A nanobody against a bacterial carrier domain, step by step

The starting design was a 123-residue nanobody (VHH) modelled against a largely helical face of a carrier domain-containing protein from Pseudomonadota. Every structure and outcome described here is a computed prediction, and nothing was measured in an assay.

Target sequence: MDYLYEARKILSGCLFVPIEKIGADDAINAAQEVDSLNFALIVVEMENFLKAEVDPVDLLEMRTVRDLARILERGPQ

Starting design: EVQLVESGGGLVQPGGSLRLSCAASGFTFSSIVMGWFRQAPGQEREFVALIEWNRGRTDYSDSARGRFTISRDNAKNTVYLQMNSLKPEDTGVYFCAAFALFGGDTDPVRTYWGQGTQVTVSS

The predicted pose of the binder on its target:
Amino acid sequence: MDYLYEARKILSGCLFVPIEKIGADDAINAAQEVDSLNFALIVVEMENFLKAEVDPVDLLEMRTVRDLARILERGPQ
Amino acid sequence: EVQLVESGGGLVQPGGSLRLSCAASGFTFSSIVMGWFRQAPGQEREFVALIEWNRGRTDYSDSARGRFTISRDNAKNTVYLQMNSLKPEDTGVYFCAAFALFGGDTDPVRTYWGQGTQVTVSS
């Protein structure tokens, strides 16, 4: 499974940004500002993918698209 | 402990209206988002509406926009979803959600979910 692609897909849908504008090493907020509303949507989509609650520590440390992809790849805790 | 209790679900005919309520308790937050999600059998939970507790900014899914209105009463710690022009496609279990302390540089994000209330839109 291409977890970078899945991370970019989640961000594309939640931020309304073309997937092509979302680079693997970009900060999550690089193409579009992230606020409390769209961050909540990102978390829900990550939880839908994982079928589990996302570890709060992972969310605190998540900065880049690659970080998001690593959380998806690691899977449920 | 945070608790979310939904109410107001039921059976309604197409074109009808329902108002859902979500009473929140145990909250001591300066920055929180609340909202509604729904789930039909065999499907993933689907975003319906969100509201920022403090500023009152809202967001809606495409399917909800124009038909549903999210609102809040800060004094009662309650969030509402007014659903108008209901369609059979709106059938599902509606969950209240709260997202506490968002922001990657502050406290950990915590997601809270209610038990859900059934909404059935049928002729």

Residues are numbered sequentially along each chain, without an antibody scheme. The binder's CDR1 and CDR2 loops gathered around target Asp35, Ser36 and Leu37, while its framework aromatics Phe37, Phe47 and Trp113 covered target Leu41 and Val44. CDR3 reached across target Phe39 and Ala40 towards Glu47, Glu53 and Pro56. Each step mutated the best binder so far, called the incumbent, and was compared with it.

Step 1 made p.Leu50Arg in CDR2, which seemed to leave predicted affinity far lower. The leucine had rested on target Leu37 and Leu41, and with arginine no reliable pose emerged. A charge placed against those leucines would probably lose its water without gaining a partner.

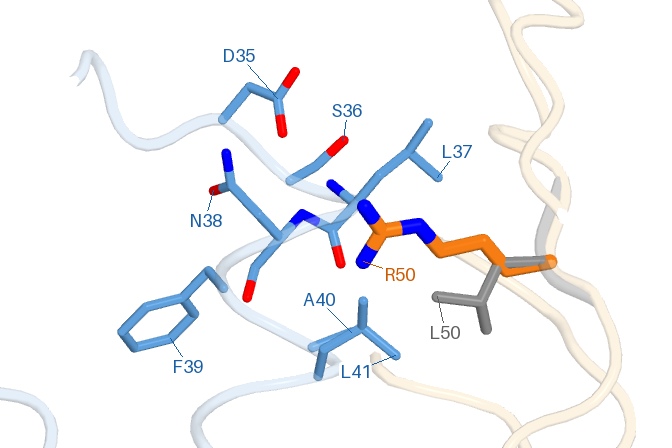
Binder p.Leu50Arg laid onto the earlier pose near target Leu37 and Leu41, with the old side chain gray, the new one orange and target residues blue. Here and below, any dashes link polar atoms that lie close in one sampled model; the text counts only contacts that most of the models share.

In step 2, the p.Asp105Ser variant was predicted to bind more avidly than the incumbent, and replaced it. Neither side chain at this CDR3 position kept up a contact with the target, although binder Glu44 now lay against target Asn48. Shedding a negative charge may suit this acidic target, but the local contacts do not explain the gain.

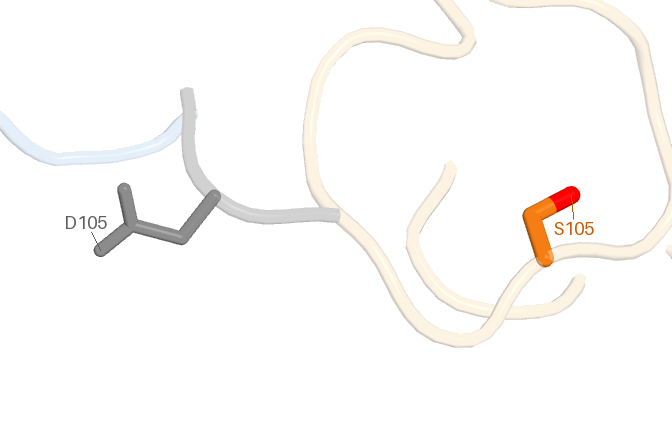
Binder p.Asp105Ser, with no target residue close enough to be drawn.

Step 3 put p.Val109Trp + p.Arg110Tyr into CDR3, and computed binding went down. Where the valine had made no steady contact, tryptophan touched target Ser36, Phe39, Ala40 and Leu59. Tyrosine leaned on target Pro56, but the arginine's salt bridge to target Glu53 was gone. The added packing may not have repaid the lost charge pair, though the two mutations cannot be judged separately.

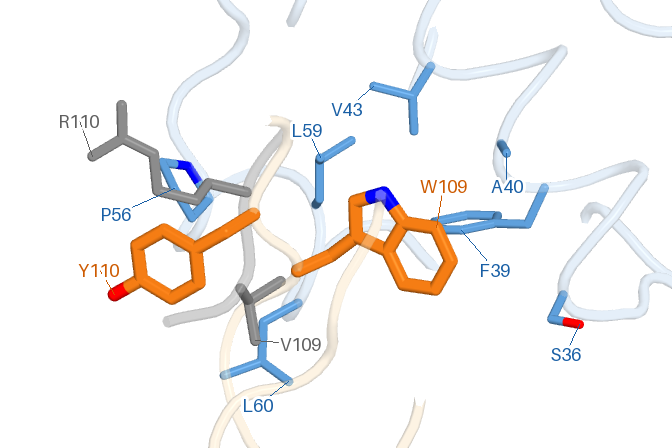
Binder p.Val109Trp + p.Arg110Tyr beside target Ser36, Phe39, Ala40, Pro56 and Leu59.

In step 4, p.Thr111Arg appeared to lower predicted affinity sharply. This CDR3 threonine had formed a hydrogen bond with target Glu47, and the variant could not be placed with confidence. Arginine can pair with glutamate in principle, but it may have been too long for a space that suited a short hydroxyl side chain.

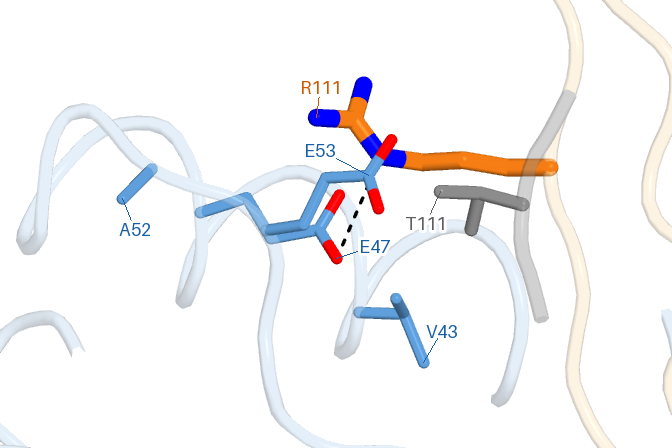
Binder p.Thr111Arg near target Val43, Glu47, Ala52 and Glu53.

The p.Leu101Ile variant of step 5 was expected to bind less avidly than the incumbent. Both isomers touched target Phe39 from CDR3. Elsewhere, binder Val109 gained contact with target Leu59, while target Asn48 lost its packing with binder Glu44 and its backbone hydrogen bond with binder Arg45. Branching closer to the backbone may have nudged the loop and changed how the framework sat.

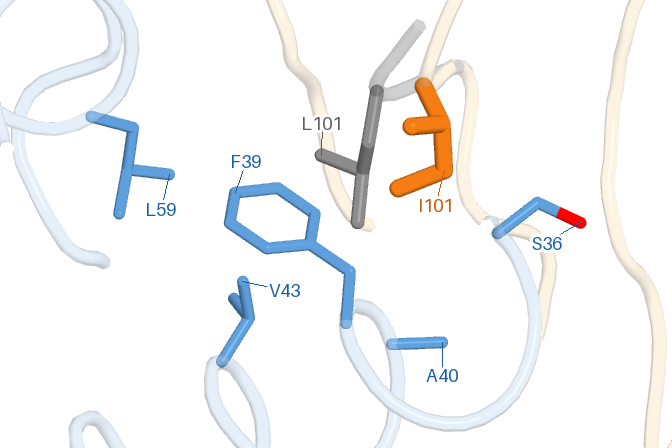
Binder p.Leu101Ile near target Phe39, Val43 and Leu59.

With p.Arg57Trp in CDR2, step 6 sent computed binding far down. The arginine had formed a salt bridge with target Asp35 and lain against target Leu37, whereas the variant had no dependable pose. Tryptophan offers plenty of nonpolar surface, but its rigid, neutral ring cannot supply the charge, which is a likely reason for the loss.

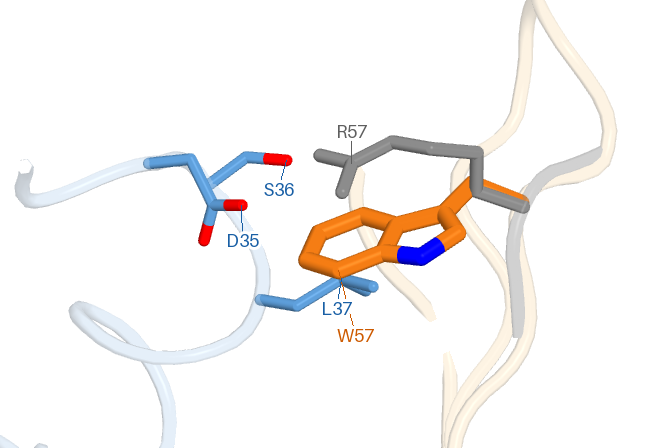
Binder p.Arg57Trp laid onto the earlier pose beside target Asp35, Ser36 and Leu37.

Step 7, p.Arg110Glu, seemed to leave predicted affinity much lower. The binder's salt-bridge partner for target Glu53 became an acid itself, and no convincing complex was found. The simplest reading is that an attraction had turned into a repulsion.

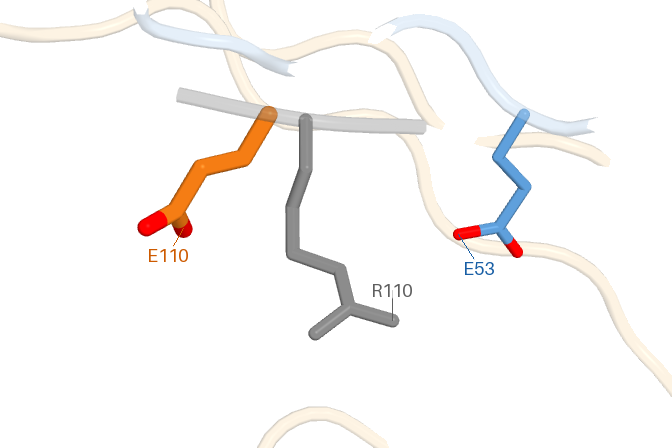
Binder p.Arg110Glu with target Glu53.

In step 8, the p.Leu101Ser variant was predicted to bind more avidly and became the incumbent. Serine gave up the leucine's contact with target Phe39 and made no lasting one of its own. However, binder Phe102 now reached target Pro56 and Leu60, and binder Val109 reached target Leu59. A small polar residue may have let CDR3 settle in a way that neither leucine nor isoleucine allowed.

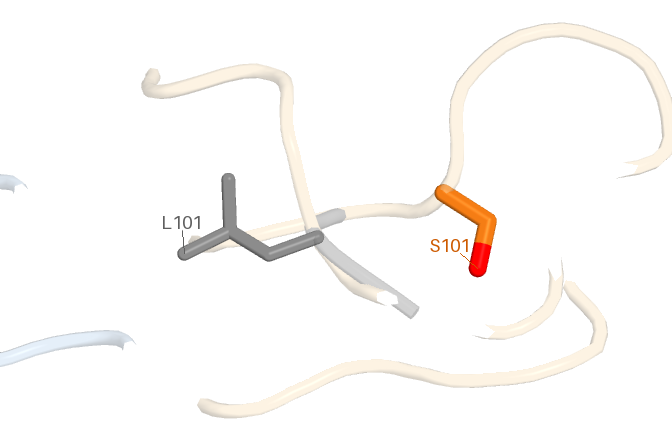
Binder p.Leu101Ser, with no target residue near enough to show.

Step 9 combined p.Leu50Trp + p.Phe102Met, and computed binding fell steeply. Binder Leu50 had covered target Leu37 and Leu41, and binder Phe102 had covered target Pro56 and Leu60. The variant's position was too uncertain to assign contacts. Tryptophan may have crowded the first patch, or flexible methionine may have fitted the second less well than a ring.

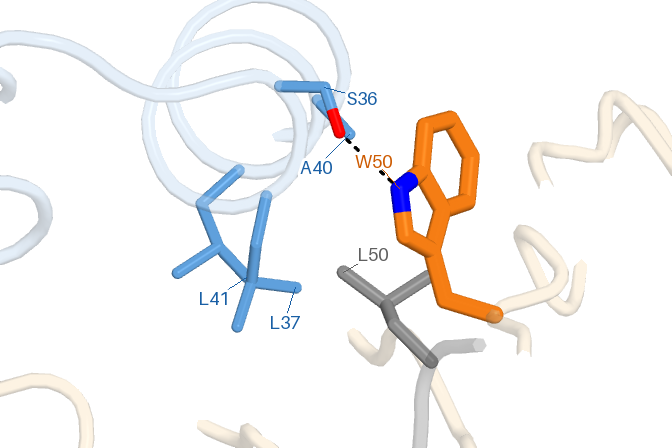
Binder p.Leu50Trp among target Ser36, Leu37, Ala40 and Leu41.

In step 10, p.Phe99Gln appeared to leave predicted affinity far lower. The CDR3 phenylalanine had lain over target Ala40 and Val44, and the glutamine variant found no reliable pose. Those target side chains offer an amide no hydrogen bonds, so glutamine was probably a poor cover for them.

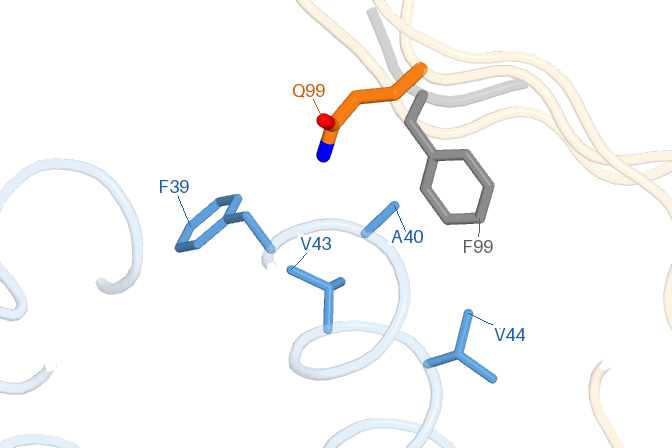
Binder p.Phe99Gln laid onto the earlier pose by target Phe39, Ala40, Val43 and Val44.

The p.Arg57Met + p.Thr111Asn variant of step 11 was expected to bind far less avidly than the incumbent. Binder Arg57 had paired with target Asp35, while binder Thr111 had both touched and hydrogen-bonded to target Glu47. No trustworthy arrangement replaced these. Methionine lacks the charge and asparagine holds its polar group differently, so either mutation, or both, could have been responsible.

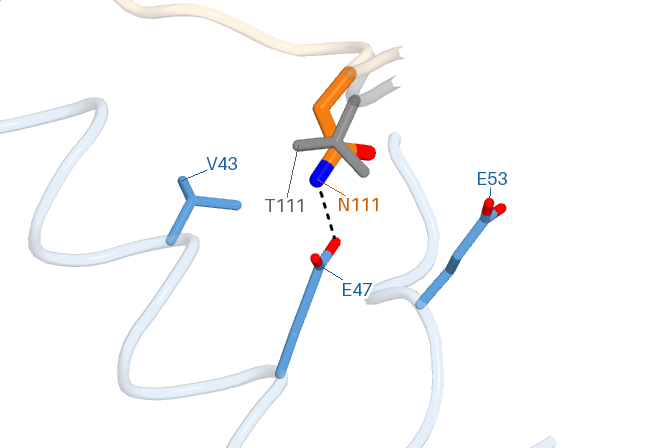
Binder p.Thr111Asn near target Val43, Glu47 and Glu53.

Step 12 placed p.Asp107Phe in CDR3, and computed binding went up, so the mutation was kept. The aspartate had had no steady partner, whereas phenylalanine nestled against target Val34, Asp35 and Phe39. Binder Pro108 also gained target Ala40, although binder Arg110 lost touch with target Pro56. The mutation plausibly helped both by covering nonpolar surface and by removing a negative charge near target Asp35.

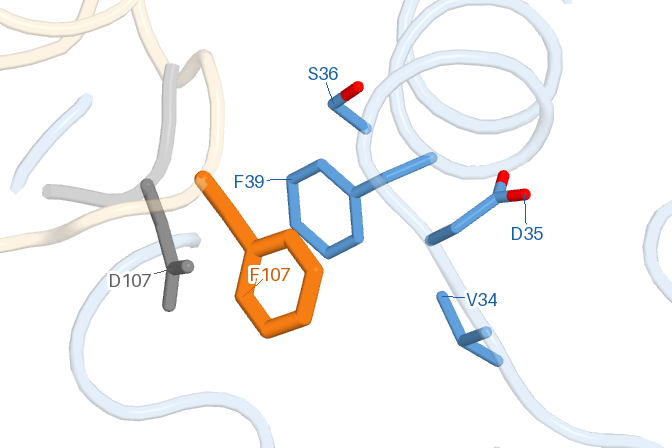
Binder p.Asp107Phe beside target Val34, Asp35, Ser36 and Phe39.

In step 13, p.Ser31Ile seemed to raise predicted affinity and was carried forward. Neither serine nor isoleucine at this CDR1 position touched the target consistently, so the contacts leave the improvement unexplained.

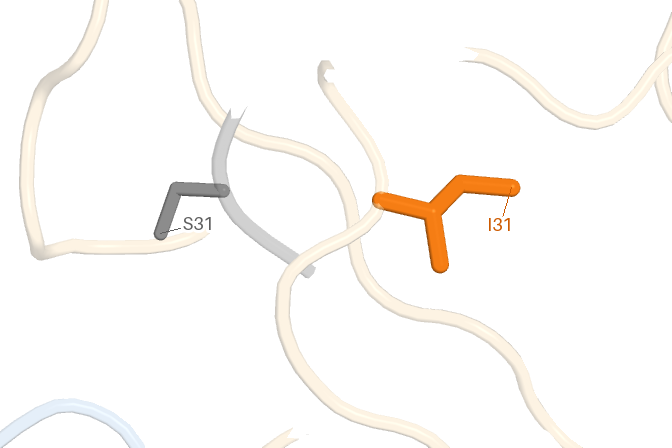
Binder p.Ser31Ile, with no target residue within drawing range.

The p.Leu50Phe variant of step 14 was predicted to bind less avidly than the incumbent. Phenylalanine retained the contacts with target Leu37 and Leu41 and added target Ala40, so touching more of the target was no guarantee of a better fit. Together with the arginine and tryptophan variants, this suggests a nonpolar space of about leucine's size.

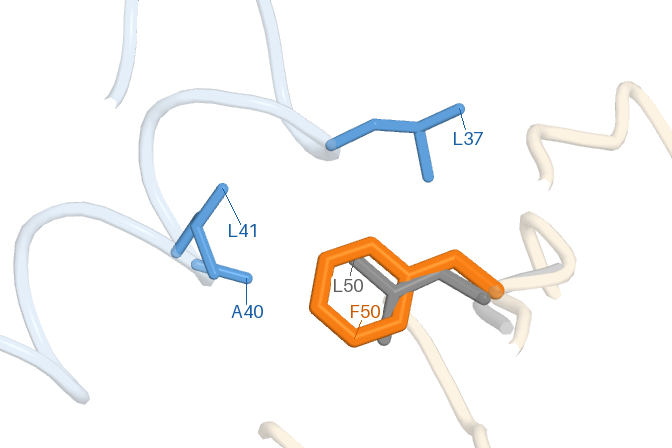
Binder p.Leu50Phe against target Leu37, Ala40 and Leu41.

With p.Arg110Asp in step 15, computed binding dropped a long way. The arginine that had bridged to target Glu53 was again replaced by an acid, and the binder could not be placed reliably. Since aspartate and glutamate fared alike despite their different lengths, charge is the likelier cause.

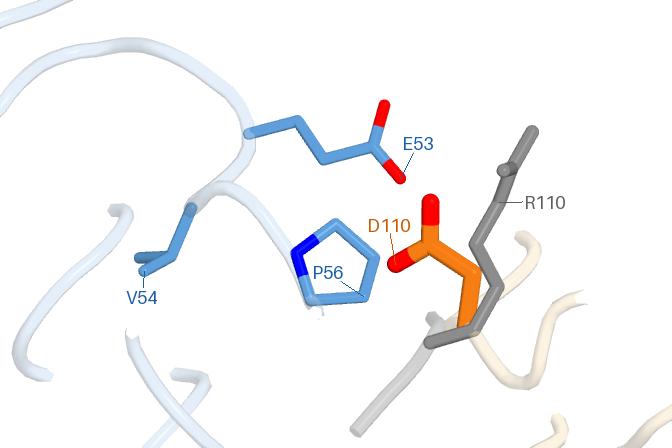
Binder p.Arg110Asp laid onto the earlier pose near target Glu53, Val54 and Pro56.

Step 16, p.Glu52Arg, appeared to leave predicted affinity far lower. The CDR2 glutamate had hydrogen-bonded to target Ser36 and rested on target Leu37, and the variant had no well-defined pose. Arginine is longer and donates hydrogen bonds where glutamate accepts them. That local mismatch probably outweighed any general benefit of positive charge against an acidic target.

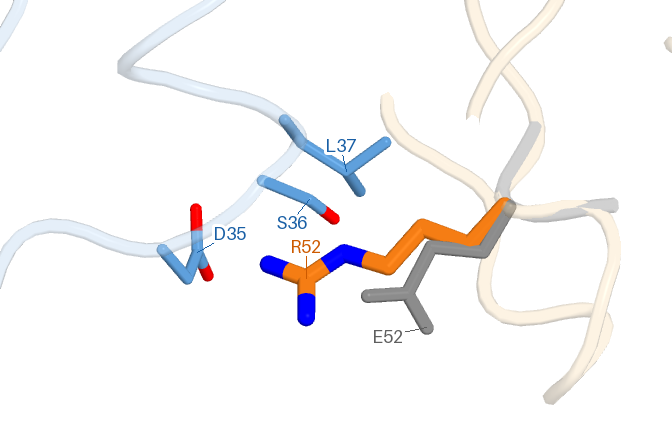
Binder p.Glu52Arg laid onto the earlier pose by target Asp35, Ser36 and Leu37.

In step 17, the p.Val109Leu + p.Arg110Asn variant was expected to bind much less avidly than the incumbent. By then binder Val109 sat against target Pro56, Leu59 and Leu60, while binder Arg110 still paired with target Glu53. The variant yielded no credible complex. The lost positive charge fits the other results at position 110, but leucine may also have overfilled the valine's place.

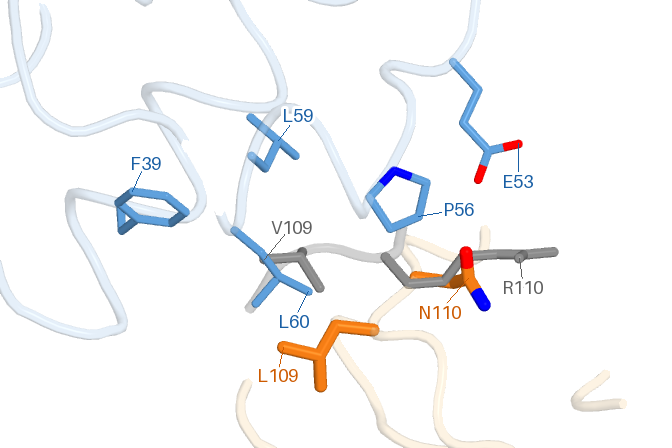
Binder p.Val109Leu + p.Arg110Asn laid onto the earlier pose near target Glu53, Pro56, Leu59 and Leu60.

Step 18 introduced p.Phe99Gly, and computed binding fell sharply. Glycine removed the ring that had covered target Ala40 and Val44, and no dependable pose remained. Extra backbone freedom may have contributed, but the similar result with glutamine points to the loss of nonpolar packing.

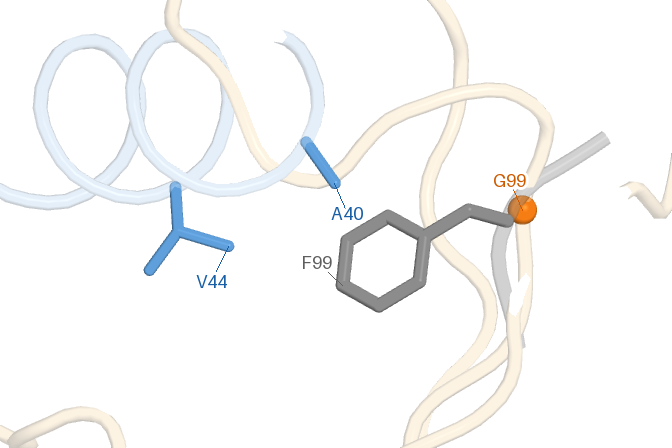
Binder p.Phe99Gly laid onto the earlier pose beside target Ala40 and Val44.

In step 19, p.Arg55Gly + p.Thr106Pro seemed to leave predicted affinity higher, and both mutations were kept. Position 55 in CDR2 had no steady target contact before or after. In CDR3, threonine had only grazed target Ser36, and proline brushed target Asp35 and Ser36 just as lightly. Glycine can ease a turn and proline can stiffen a loop, but the contacts establish neither effect, and neither mutation was tried alone.

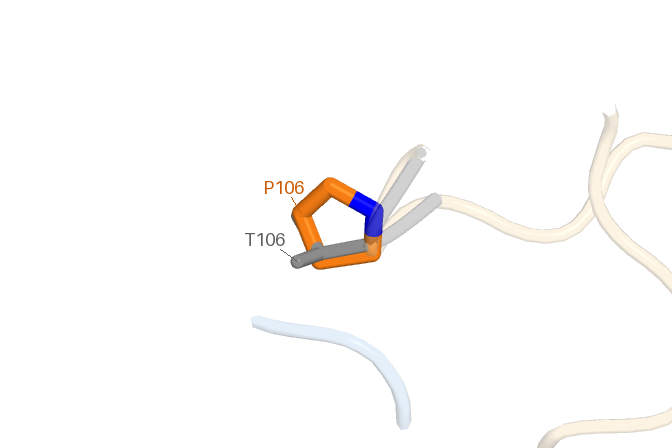
Binder p.Thr106Pro, with no target residue close enough to be drawn.

That variant was the best of the series, with a confidently modelled interface and predicted binding far better than the starting design's. It carried p.Ser31Ile + p.Arg55Gly + p.Leu101Ser + p.Asp105Ser + p.Thr106Pro + p.Asp107Phe.

Final design: EVQLVESGGGLVQPGGSLRLSCAASGFTFSIIVMGWFRQAPGQEREFVALIEWNGGRTDYSDSARGRFTISRDNAKNTVYLQMNSLKPEDTGVYFCAAFASFGGSPFPVRTYWGQGTQVTVSS

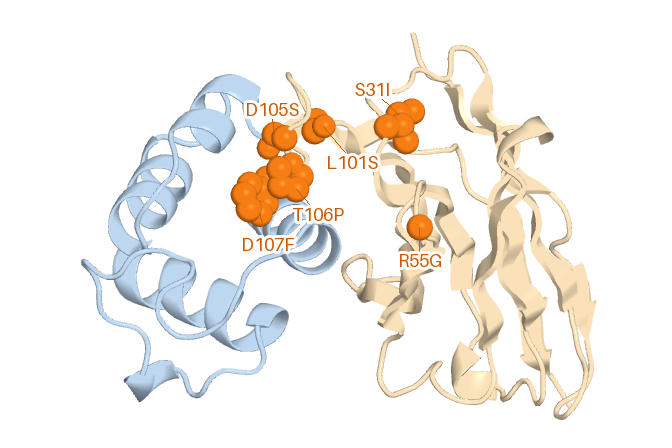
The whole final complex, with the target pale blue, the binder pale orange and the side chains that differ from the start as orange spheres.

Against this target, the predictions favored closely fitted nonpolar side chains over the helices. On the binder, that meant leucine at 50 for target Leu37 and Leu41, phenylalanine at 99 for target Ala40 and Val44, and phenylalanine at 107 for target Val34 and Phe39. Binder Phe102 and Val109 covered the patch around target Pro56 and Leu60, though neither was mutated alone. Binder Val33, Phe37, Phe47, Pro108 and Trp113 completed the packing and were never varied.

Around that core, the predictions favored keeping binder Glu52 for target Ser36, binder Arg57 for target Asp35 and the short binder Thr111 for target Glu47. Arginine was also preferred at binder position 110, although its salt bridge to target Glu53 was not among the final design's contacts. The remaining gains came at binder positions left with little or no direct contact: isoleucine at 31, serines at 101 and 105, and glycine at 55 together with proline at 106. The binder changes that the predictions argued against were charge or extra bulk at 50, loss of the ring at 99, arginine at 52 or 111, loss of the positive charge at 57, and an acid at 110.